# Reshaping a nanobody interface against a DUF4890 protein

The target is a DUF4890 domain-containing protein from Bacteroidota. Its binding site is mostly helical, with lysines and arginines surrounding small nonpolar and threonine side chains.

Target sequence: MKKLIILGAFILTAGLVSAQTQTKKVNQRQKNQTERITKGVKSGELTKKETKNLARQQRDIRRTKRAAKSDGKVTKKERAVIHSKQNAASRNIKRKKNNDRSRN

The binder is a 120-residue nanobody that starts as: EVQLAESGGGLVEPGGSLRLSCAASGRILAILRMGWGRQAPGKQRELVATIRSNGRTDYVDSVKGRFTISRDNAKNTVYLQMNSLKPEDTAVYYCNADVLTADLDFDDSWGQGTQVTVSS

Folding the sequences together gives this model.
Amino acid sequence: MKKLIILGAFILTAGLVSAQTQTKKVNQRQKNQTERITKGVKSGELTKKETKNLARQQRDIRRTKRAAKSDGKVTKKERAVIHSKQNAASRNIKRKKNNDRSRN
Amino acid sequence: EVQLAESGGGLVEPGGSLRLSCAASGRILAILRMGWGRQAPGKQRELVATIRSNGRTDYVDSVKGRFTISRDNAKNTVYLQMNSLKPEDTAVYYCNADVLTADLDFDDSWGQGTQVTVSS
Repeated sequence: MKKLIILGAFILTAGLVSAQTQTKKVNQRQKNQTERITKGVKSGELTKKETKNLARQQRDIRRTKRAAKSDGKVTKKERAVIHSKQNAASRNIKRKKNNDRSRN
Repeated sequence: EVQLAESGGGLVEPGGSLRLSCAASGRILAILRMGWGRQAPGKQRELVATIRSNGRTDYVDSVKGRFTISRDNAKNTVYLQMNSLKPEDTAVYYCNADVLTADLDFDDSWGQGTQVTVSS
């Protein structure tokens, strides 16, 4: 990271880099889940009501991630909470895309 | 925010045809539904034709068989082909779009309108 202080053992710099790298998988899952929702809307697999429900979960995940990053360090417990919410959201996306409501 | 740009209105004789276009722009992830409404002088706005993301169309009875809604997904554009126009079709025609935005919110909005006048 060229924008970060290079070899200093500065706690502030190390904390910032660690927090950003500790949410890398969370960030990729957020992108993937947004794409799954978008595709479902485009295909008609998701109704507007279902999409609002899914969107609320994604906004909650964004808020939880933002709170976890607020002090520059994301703990193992905080990552586990975010991943747990993303797991629930993933199951919800699958369920809603596969139900009979969107076929009409 | 989503912007809707209508075009294609004008003056036409009874029995004539017009084609309306509406292009949606902005921070759009997906378009759930687009459509056309109309408002004649002294009347409430009514939806006339809609097209859903899965391609299904719906029409009000008074235009069935005369109007056809279609879309070009590459351009985020909806069209209304209006055939066999009658004086009672005279109205301002408004584009409507229900859009999933990049913020994961729905934006259900109307355009500025385009005048269609069918002269008797």

Every judgment of binding here rests on computed assessments of predicted structures, with nothing measured. Numbering runs sequentially along each chain, without an antibody scheme, and residues belong to the binder unless assigned to the target. Each variant is built from the best design so far, called the reference.

Initially, Ala30 and Leu32 of CDR1 meet target Val41, whose backbone hydrogen-bonds with Ser53 of CDR2. In CDR3, Leu100, Leu104 and Phe106 lie along a target helix, while Asp98 and Asp105 form salt bridges with target Lys48 and Lys-flanked Arg59's side chain, respectively.

## Leu32→His/Arg52→Tyr

Leu32 rests against target Val41 and Lys48, while Arg52 grazes target Asn104. With these mutations, the predicted verdict is improved binding, and the variant becomes the reference.

His32 keeps the contact with target Lys48, and both new rings touch and hydrogen-bond with target Asn104. These gains may outweigh the packing lost between Asp98 and target Lys48 and between Leu104 and target Arg62, though neither mutation can be credited alone.

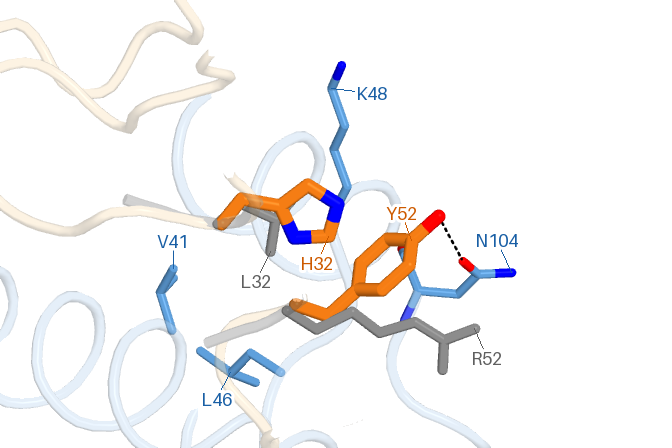
Leu32→His/Arg52→Tyr near target Val41, Lys48 and Asn104, with old side chains gray, new ones orange and target residues blue. In every panel, a dashed line is a polar contact in that particular model; some don't hold up in repeat predictions, and the text doesn't count them.

## Leu29→Ser/Leu104→Trp

Leu29 skims target Thr34, Thr38 and Lys42, and Leu104 sits against target Ala55 and Gln58. This variant is predicted to bind far worse, so the reference stays.

Ser29 remains peripheral, while Trp104 extends to target Thr34, Ile37 and Arg59 as well. The contacts do not explain the loss, although the bulky indole may fit awkwardly.

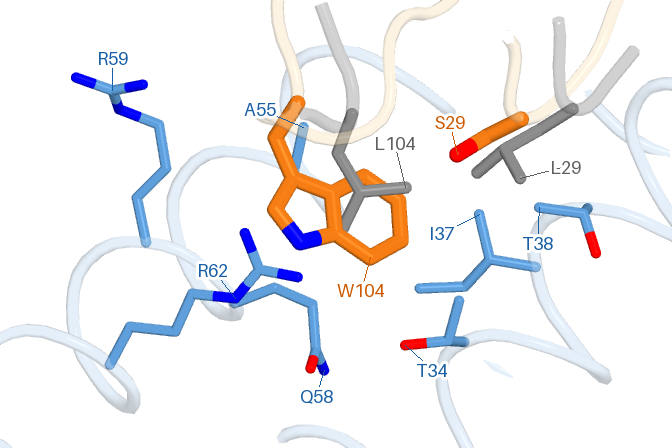
Leu29→Ser/Leu104→Trp beside target Thr34, Ile37, Ala55, Gln58 and Arg59.

## Tyr52→Glu/Ser53→Arg

Tyr52 hydrogen-bonds with target Asn104, and Ser53 with the backbone of target Val41. The binder bearing both mutations is expected to stick far worse than the reference and is set aside.

Glu52 hardly reaches target Asn104, and Arg53 bonds to the backbone of target Lys42 instead. Replacing a short hydrogen-bonding group with a long cation beside a lysine is plausibly costly, as is losing the ring.

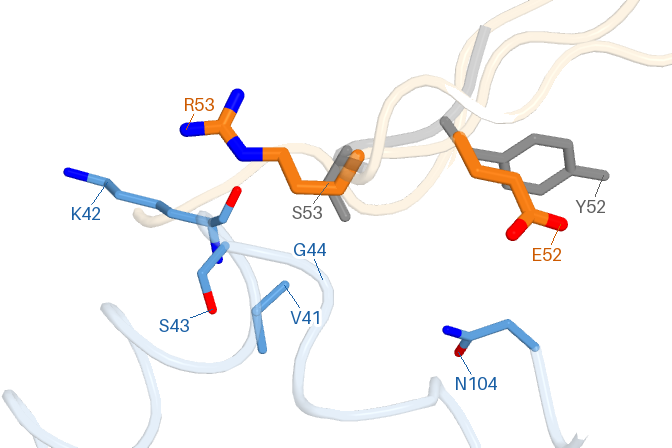
Tyr52→Glu/Ser53→Arg beside target Val41, Lys42 and Asn104.

## Tyr52→Phe/Arg56→Asn

Tyr52 and Arg56 both hydrogen-bond with target Asn104. In this variant, the modelled association is about as strong as in the reference, which is retained.

Phe52 still leans on target Asn104, Asn56 makes no lasting contact, and both hydrogen bonds disappear. Those bonds therefore seem to contribute little, perhaps because water readily replaces them.

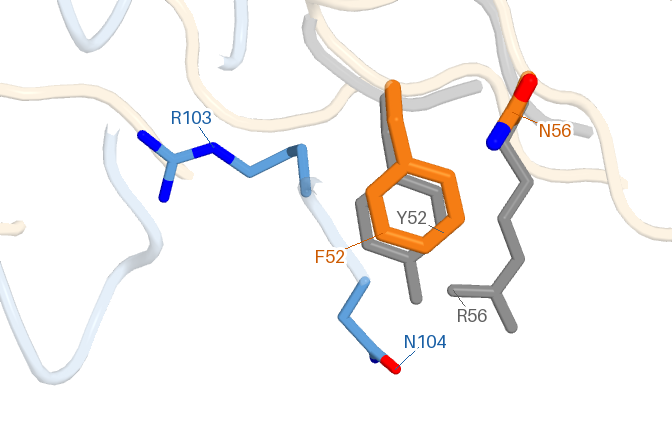
Tyr52→Phe/Arg56→Asn beside target Arg103 and Asn104.

## Leu29→Gln/His32→Thr

Leu29 lies at the rim, while His32 touches target Lys48 and bonds to the backbone of target Asn104. If these mutations are introduced, the computed verdict is severe impairment, so neither is kept.

Gln29 gains a hydrogen bond to target Thr38, but Thr32 reaches only target Val41. A short, branched side chain may be unable to span the surface that histidine covers.

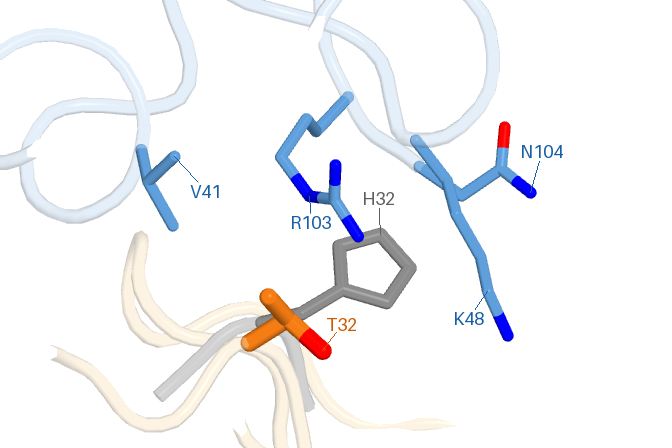
His32→Thr among target Val41, Lys48, Arg103 and Asn104.

## Leu29→Val/Leu104→Tyr

Leu29 brushes target Thr38, and Leu104 contacts target Ala55 and Gln58. The variant binds far worse in the prediction and is dropped.

Val29 settles against target Thr38. Tyr104 leaves leucine's partners and hydrogen-bonds with target Thr38 and the backbone of target Thr34. As with tryptophan, a large ring appears to be a poor substitute for leucine, despite its new contacts.

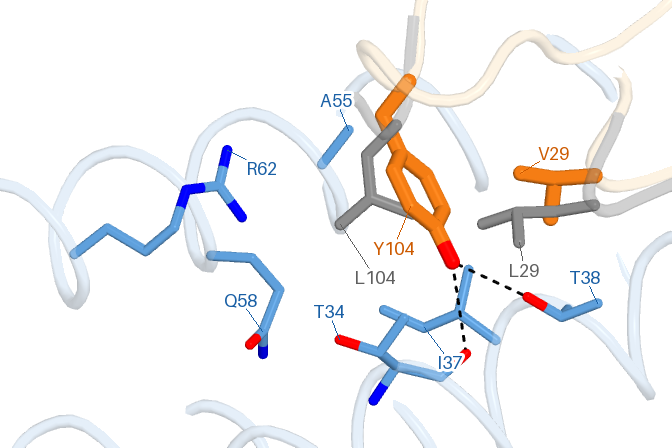
Leu29→Val/Leu104→Tyr near target Thr34, Thr38, Ala55 and Gln58.

## His32→Val/Phe106→Lys

His32 spans target Lys48 and Asn104, and Phe106 lies across target Lys48, Thr51 and Lys52. The binder carrying this pair is predicted to hold far less well than the reference, which stands.

The nanobody docks differently, with Val32 against target Asn98 and the Lys106 backbone bonded to target Lys94. A positive charge between two target lysines could disfavor the earlier arrangement, compounding the loss of histidine.

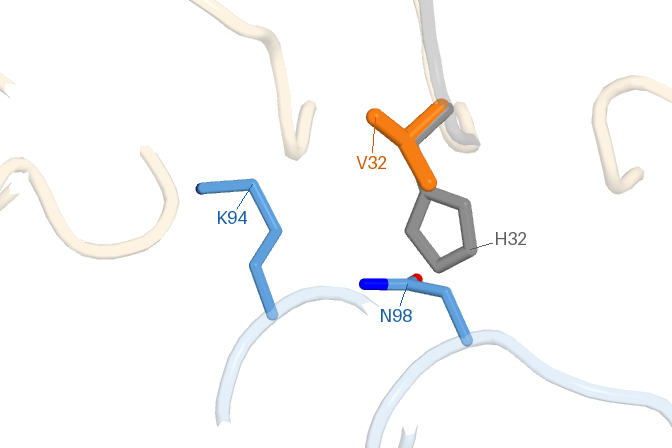
His32→Val near target Lys94 and Asn98, with the old binder laid onto the new pose.

## Asp105→Glu/Phe106→Val

In the current reference, Asp105 has no persistent partner, while Phe106 covers target Lys48, Thr51 and Lys52. In this variant, the predicted association is stronger, making it the new reference.

Glu105 lies against target Arg59 and forms a salt bridge with it, and Val106 keeps phenylalanine's partners. Elsewhere, His32 gains packing with target Val41, Asp98 with target Lys48, and Leu104 with target Arg59. A longer acid and a smaller hydrophobe may together let the loops seat more closely.

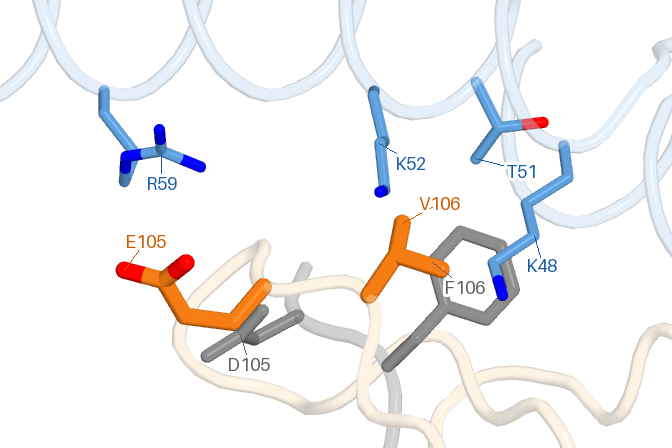
Asp105→Glu/Phe106→Val beside target Lys48, Thr51, Lys52 and Arg59.

## Ala102→Gln/Asp103→Glu

The Ala102 backbone hydrogen-bonds with target Arg62, and Asp103 only grazes target Arg59 and Arg62. With these mutations, the computed verdict is essentially unchanged binding, and the reference stays.

Gln102 preserves the backbone bond, and Glu103 remains marginal. Neither side chain seems to do much at the interface.

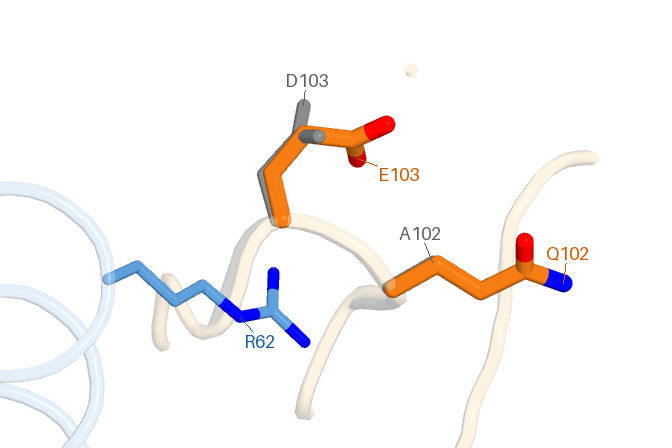
Ala102→Gln/Asp103→Glu beside target Arg62.

## Leu104→Gly/Val106→Phe

Leu104 now nestles against target Gln58, Arg59 and Arg62, and Val106 against target Lys48, Thr51 and Lys52. This variant is expected to bind far worse and is discarded.

Phe106 keeps the same partners, but Gly104 scarcely meets the target. His32 loses its packing with target Val41, as does Glu105 with target Arg59. Glycine probably leaves a gap and loosens the loop, while phenylalanine may undo the closer seating.

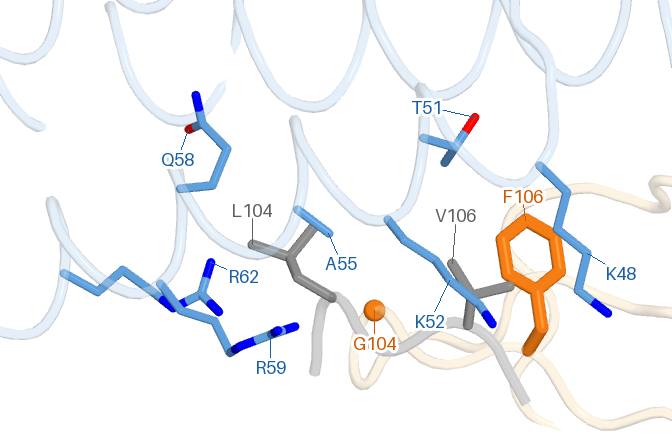
Leu104→Gly/Val106→Phe along target Lys48, Thr51, Lys52, Gln58, Arg59 and Arg62.

## Arg56→Lys/Leu100→Lys

Arg56 lightly touches target Asn104, and Leu100 rests on target Thr51. The binder bearing both lysines is predicted to stick far worse than the reference and is not kept.

No reliable docking emerges, so new contacts cannot be read. Lys100 is the likelier cause, since it brings a positive charge to a nonpolar contact on a basic surface, whereas Lys56 conserves charge.

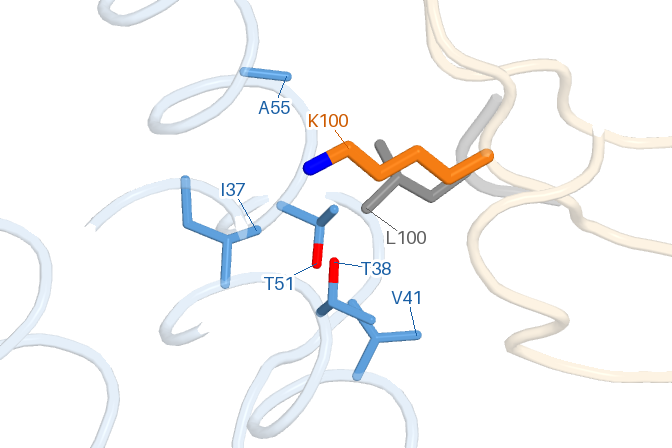
Leu100→Lys near target Ile37, Val41, Thr51 and Ala55, with the variant laid onto the reference pose.

## Ile31→Ala/Asn54→Leu

Ile31 makes glancing contact with target Val41, and Asn54 with target Ser43, Gly44 and Asn104. Here the modelled association is weaker than in the reference, which remains.

Ala31 stays marginal, and Leu54 gains contact with target Ser43. The contacts offer no clear explanation, though Ile31 might help shape CDR1.

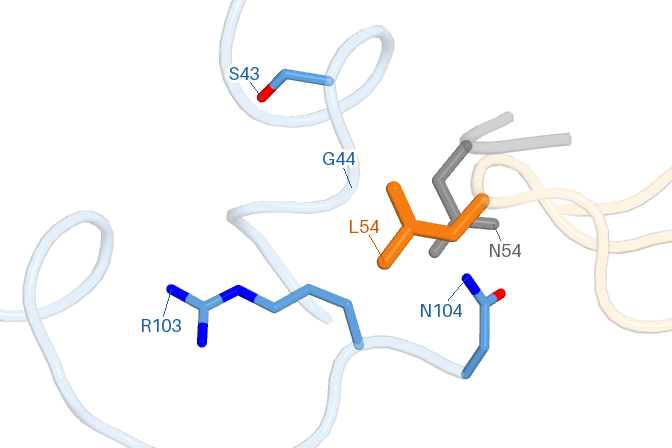
Asn54→Leu beside target Ser43, Gly44, Arg103 and Asn104.

## Ile31→Glu/Asp108→Tyr

Ile31 and Asp108 just reach target Val41 and Lys48, respectively. If both are mutated, the predicted verdict is a large impairment, and the reference is unchanged.

The variant cannot be placed on the target with confidence. Glu31 could disturb CDR1, and Tyr108 removes a negative charge near target Lys48, but both explanations are tentative.

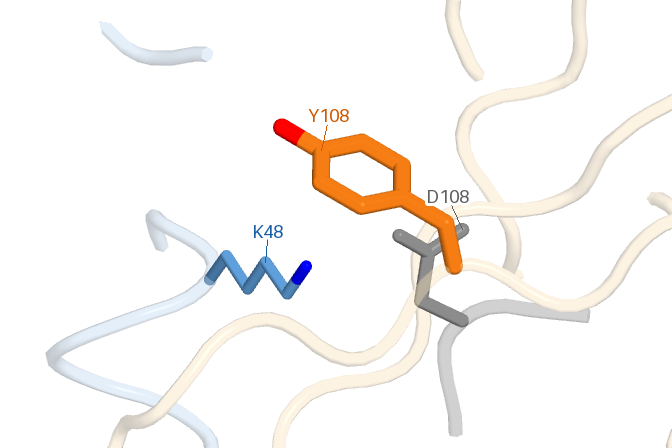
Asp108→Tyr beside target Lys48, with the variant laid onto the reference pose.

## Leu100→Pro/Leu104→Asp

Leu100 contacts target Thr51, and Leu104 contacts target Gln58, Arg59 and Arg62. The variant is computed to bind far worse and is set aside.

Its binding geometry is unresolved. Proline restricts the backbone, and aspartate lacks leucine's nonpolar surface, so any attraction to the target's arginines apparently fails to compensate.

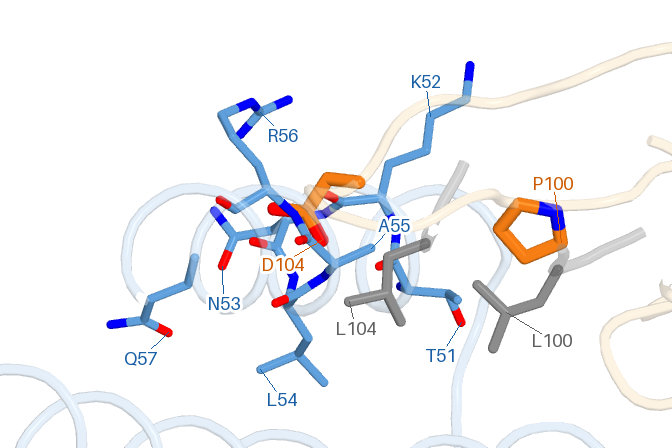
Leu100→Pro/Leu104→Asp near target Thr51, Lys52 and Ala55, with the variant laid onto the reference pose.

## Leu29→Ile/Ile31→Leu

Leu29 skirts target Thr34, Thr38 and Lys42, while Ile31 brushes target Val41. The binder with these isomers exchanged is expected to stick worse than the reference, which is kept.

Ile29 now rests on target Thr38, and Leu31 remains peripheral. The contacts leave the decline unexplained, but side-chain branching may influence the loop's shape.

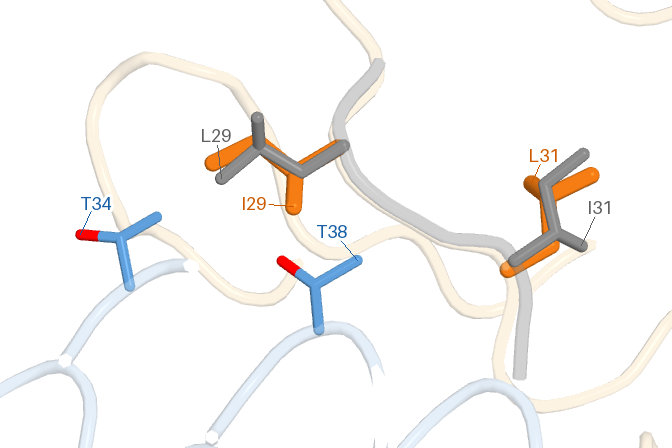
Leu29→Ile/Ile31→Leu near target Thr34 and Thr38.

## Leu100→His/Val106→Asp

Leu100 and Val106 share target Thr51, and Val106 also touches target Lys48 and Lys52. In this variant, the predicted association is far weaker than in the reference, so neither mutation is carried forward.

No dependable complex is obtained. Both mutations put polar groups at nonpolar contacts, where shedding water is probably expensive.

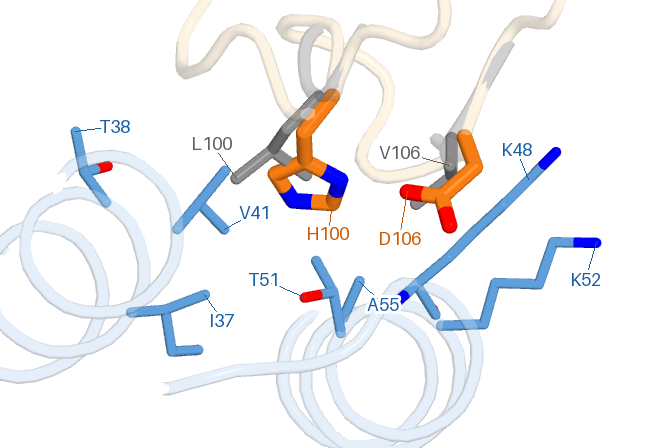
Leu100→His/Val106→Asp near target Val41, Lys48, Thr51 and Lys52, with the variant laid onto the reference pose.

## Ala102→Tyr/Val106→Asp

Ala102 bonds through its backbone to target Arg62, and Val106 sits among target Lys48, Thr51 and Lys52. With this pair, the computed verdict is severe impairment, and the reference stands.

The placement is again uncertain. Asp106 appears in both this variant and the previous one, suggesting that the position needs to meet the hydrocarbon stems of the target's lysines more than their charged tips. Tyr102 may also contribute.

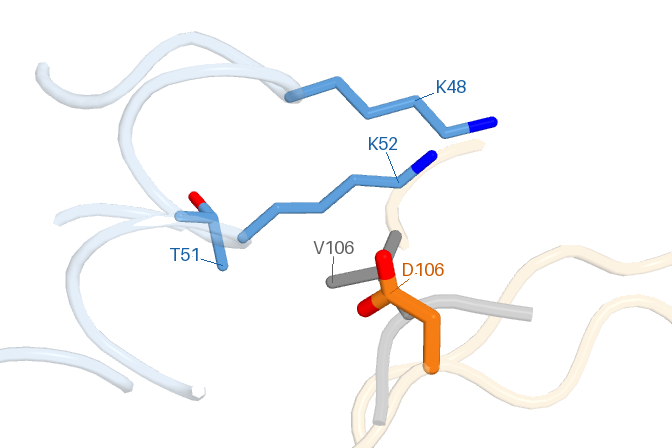
Val106→Asp beside target Lys48, Thr51 and Lys52.

## What this target wants from a binder

The best design carries Leu32→His/Arg52→Tyr/Asp105→Glu/Phe106→Val. It has a confidently modelled interface and is predicted to bind far better than the start.

Final sequence: EVQLAESGGGLVEPGGSLRLSCAASGRILAIHRMGWGRQAPGKQRELVATIYSNGRTDYVDSVKGRFTISRDNAKNTVYLQMNSLKPEDTAVYYCNADVLTADLEVDDSWGQGTQVTVSS

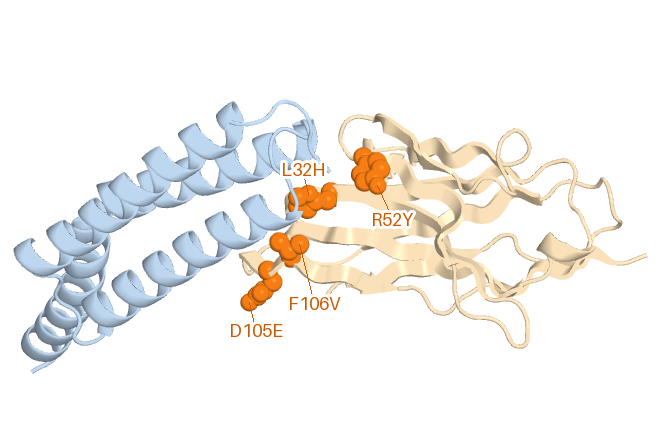
The whole final complex, with the target pale blue, the binder pale orange and side chains that differ from the start as orange spheres.

Because mutations come in pairs, preferences at single positions are inferences. In CDR3, the predictions favor medium-sized aliphatic side chains along the helix: Leu100 on target Thr51, Leu104 against target Gln58, Arg59 and Arg62, and Val106 among target Lys48, Thr51 and Lys52. Acids belong beside these contacts, with Asp98 pairing with target Lys48 and Glu105 with target Arg59.

Around target Val41 and Lys42, the favored design keeps small side chains, Ala30 and the hydrogen-bonding Ser53. His32 combines packing with polarity, touching target Val41 and Lys48 and hydrogen-bonding with target Thr51 in the final model. An aromatic ring seems suitable at position 52, although it is not a main final contact, and positions 56, 102 and 103 accept some substitutions.

The predictions disfavor charges of either sign in place of the CDR3 aliphatic residues, large rings or glycine at 104, and short branched side chains at 32. They also favor leaving Leu29 and Ile31 alone, since every variant that alters either has weaker predicted binding, however lightly those residues touch the target.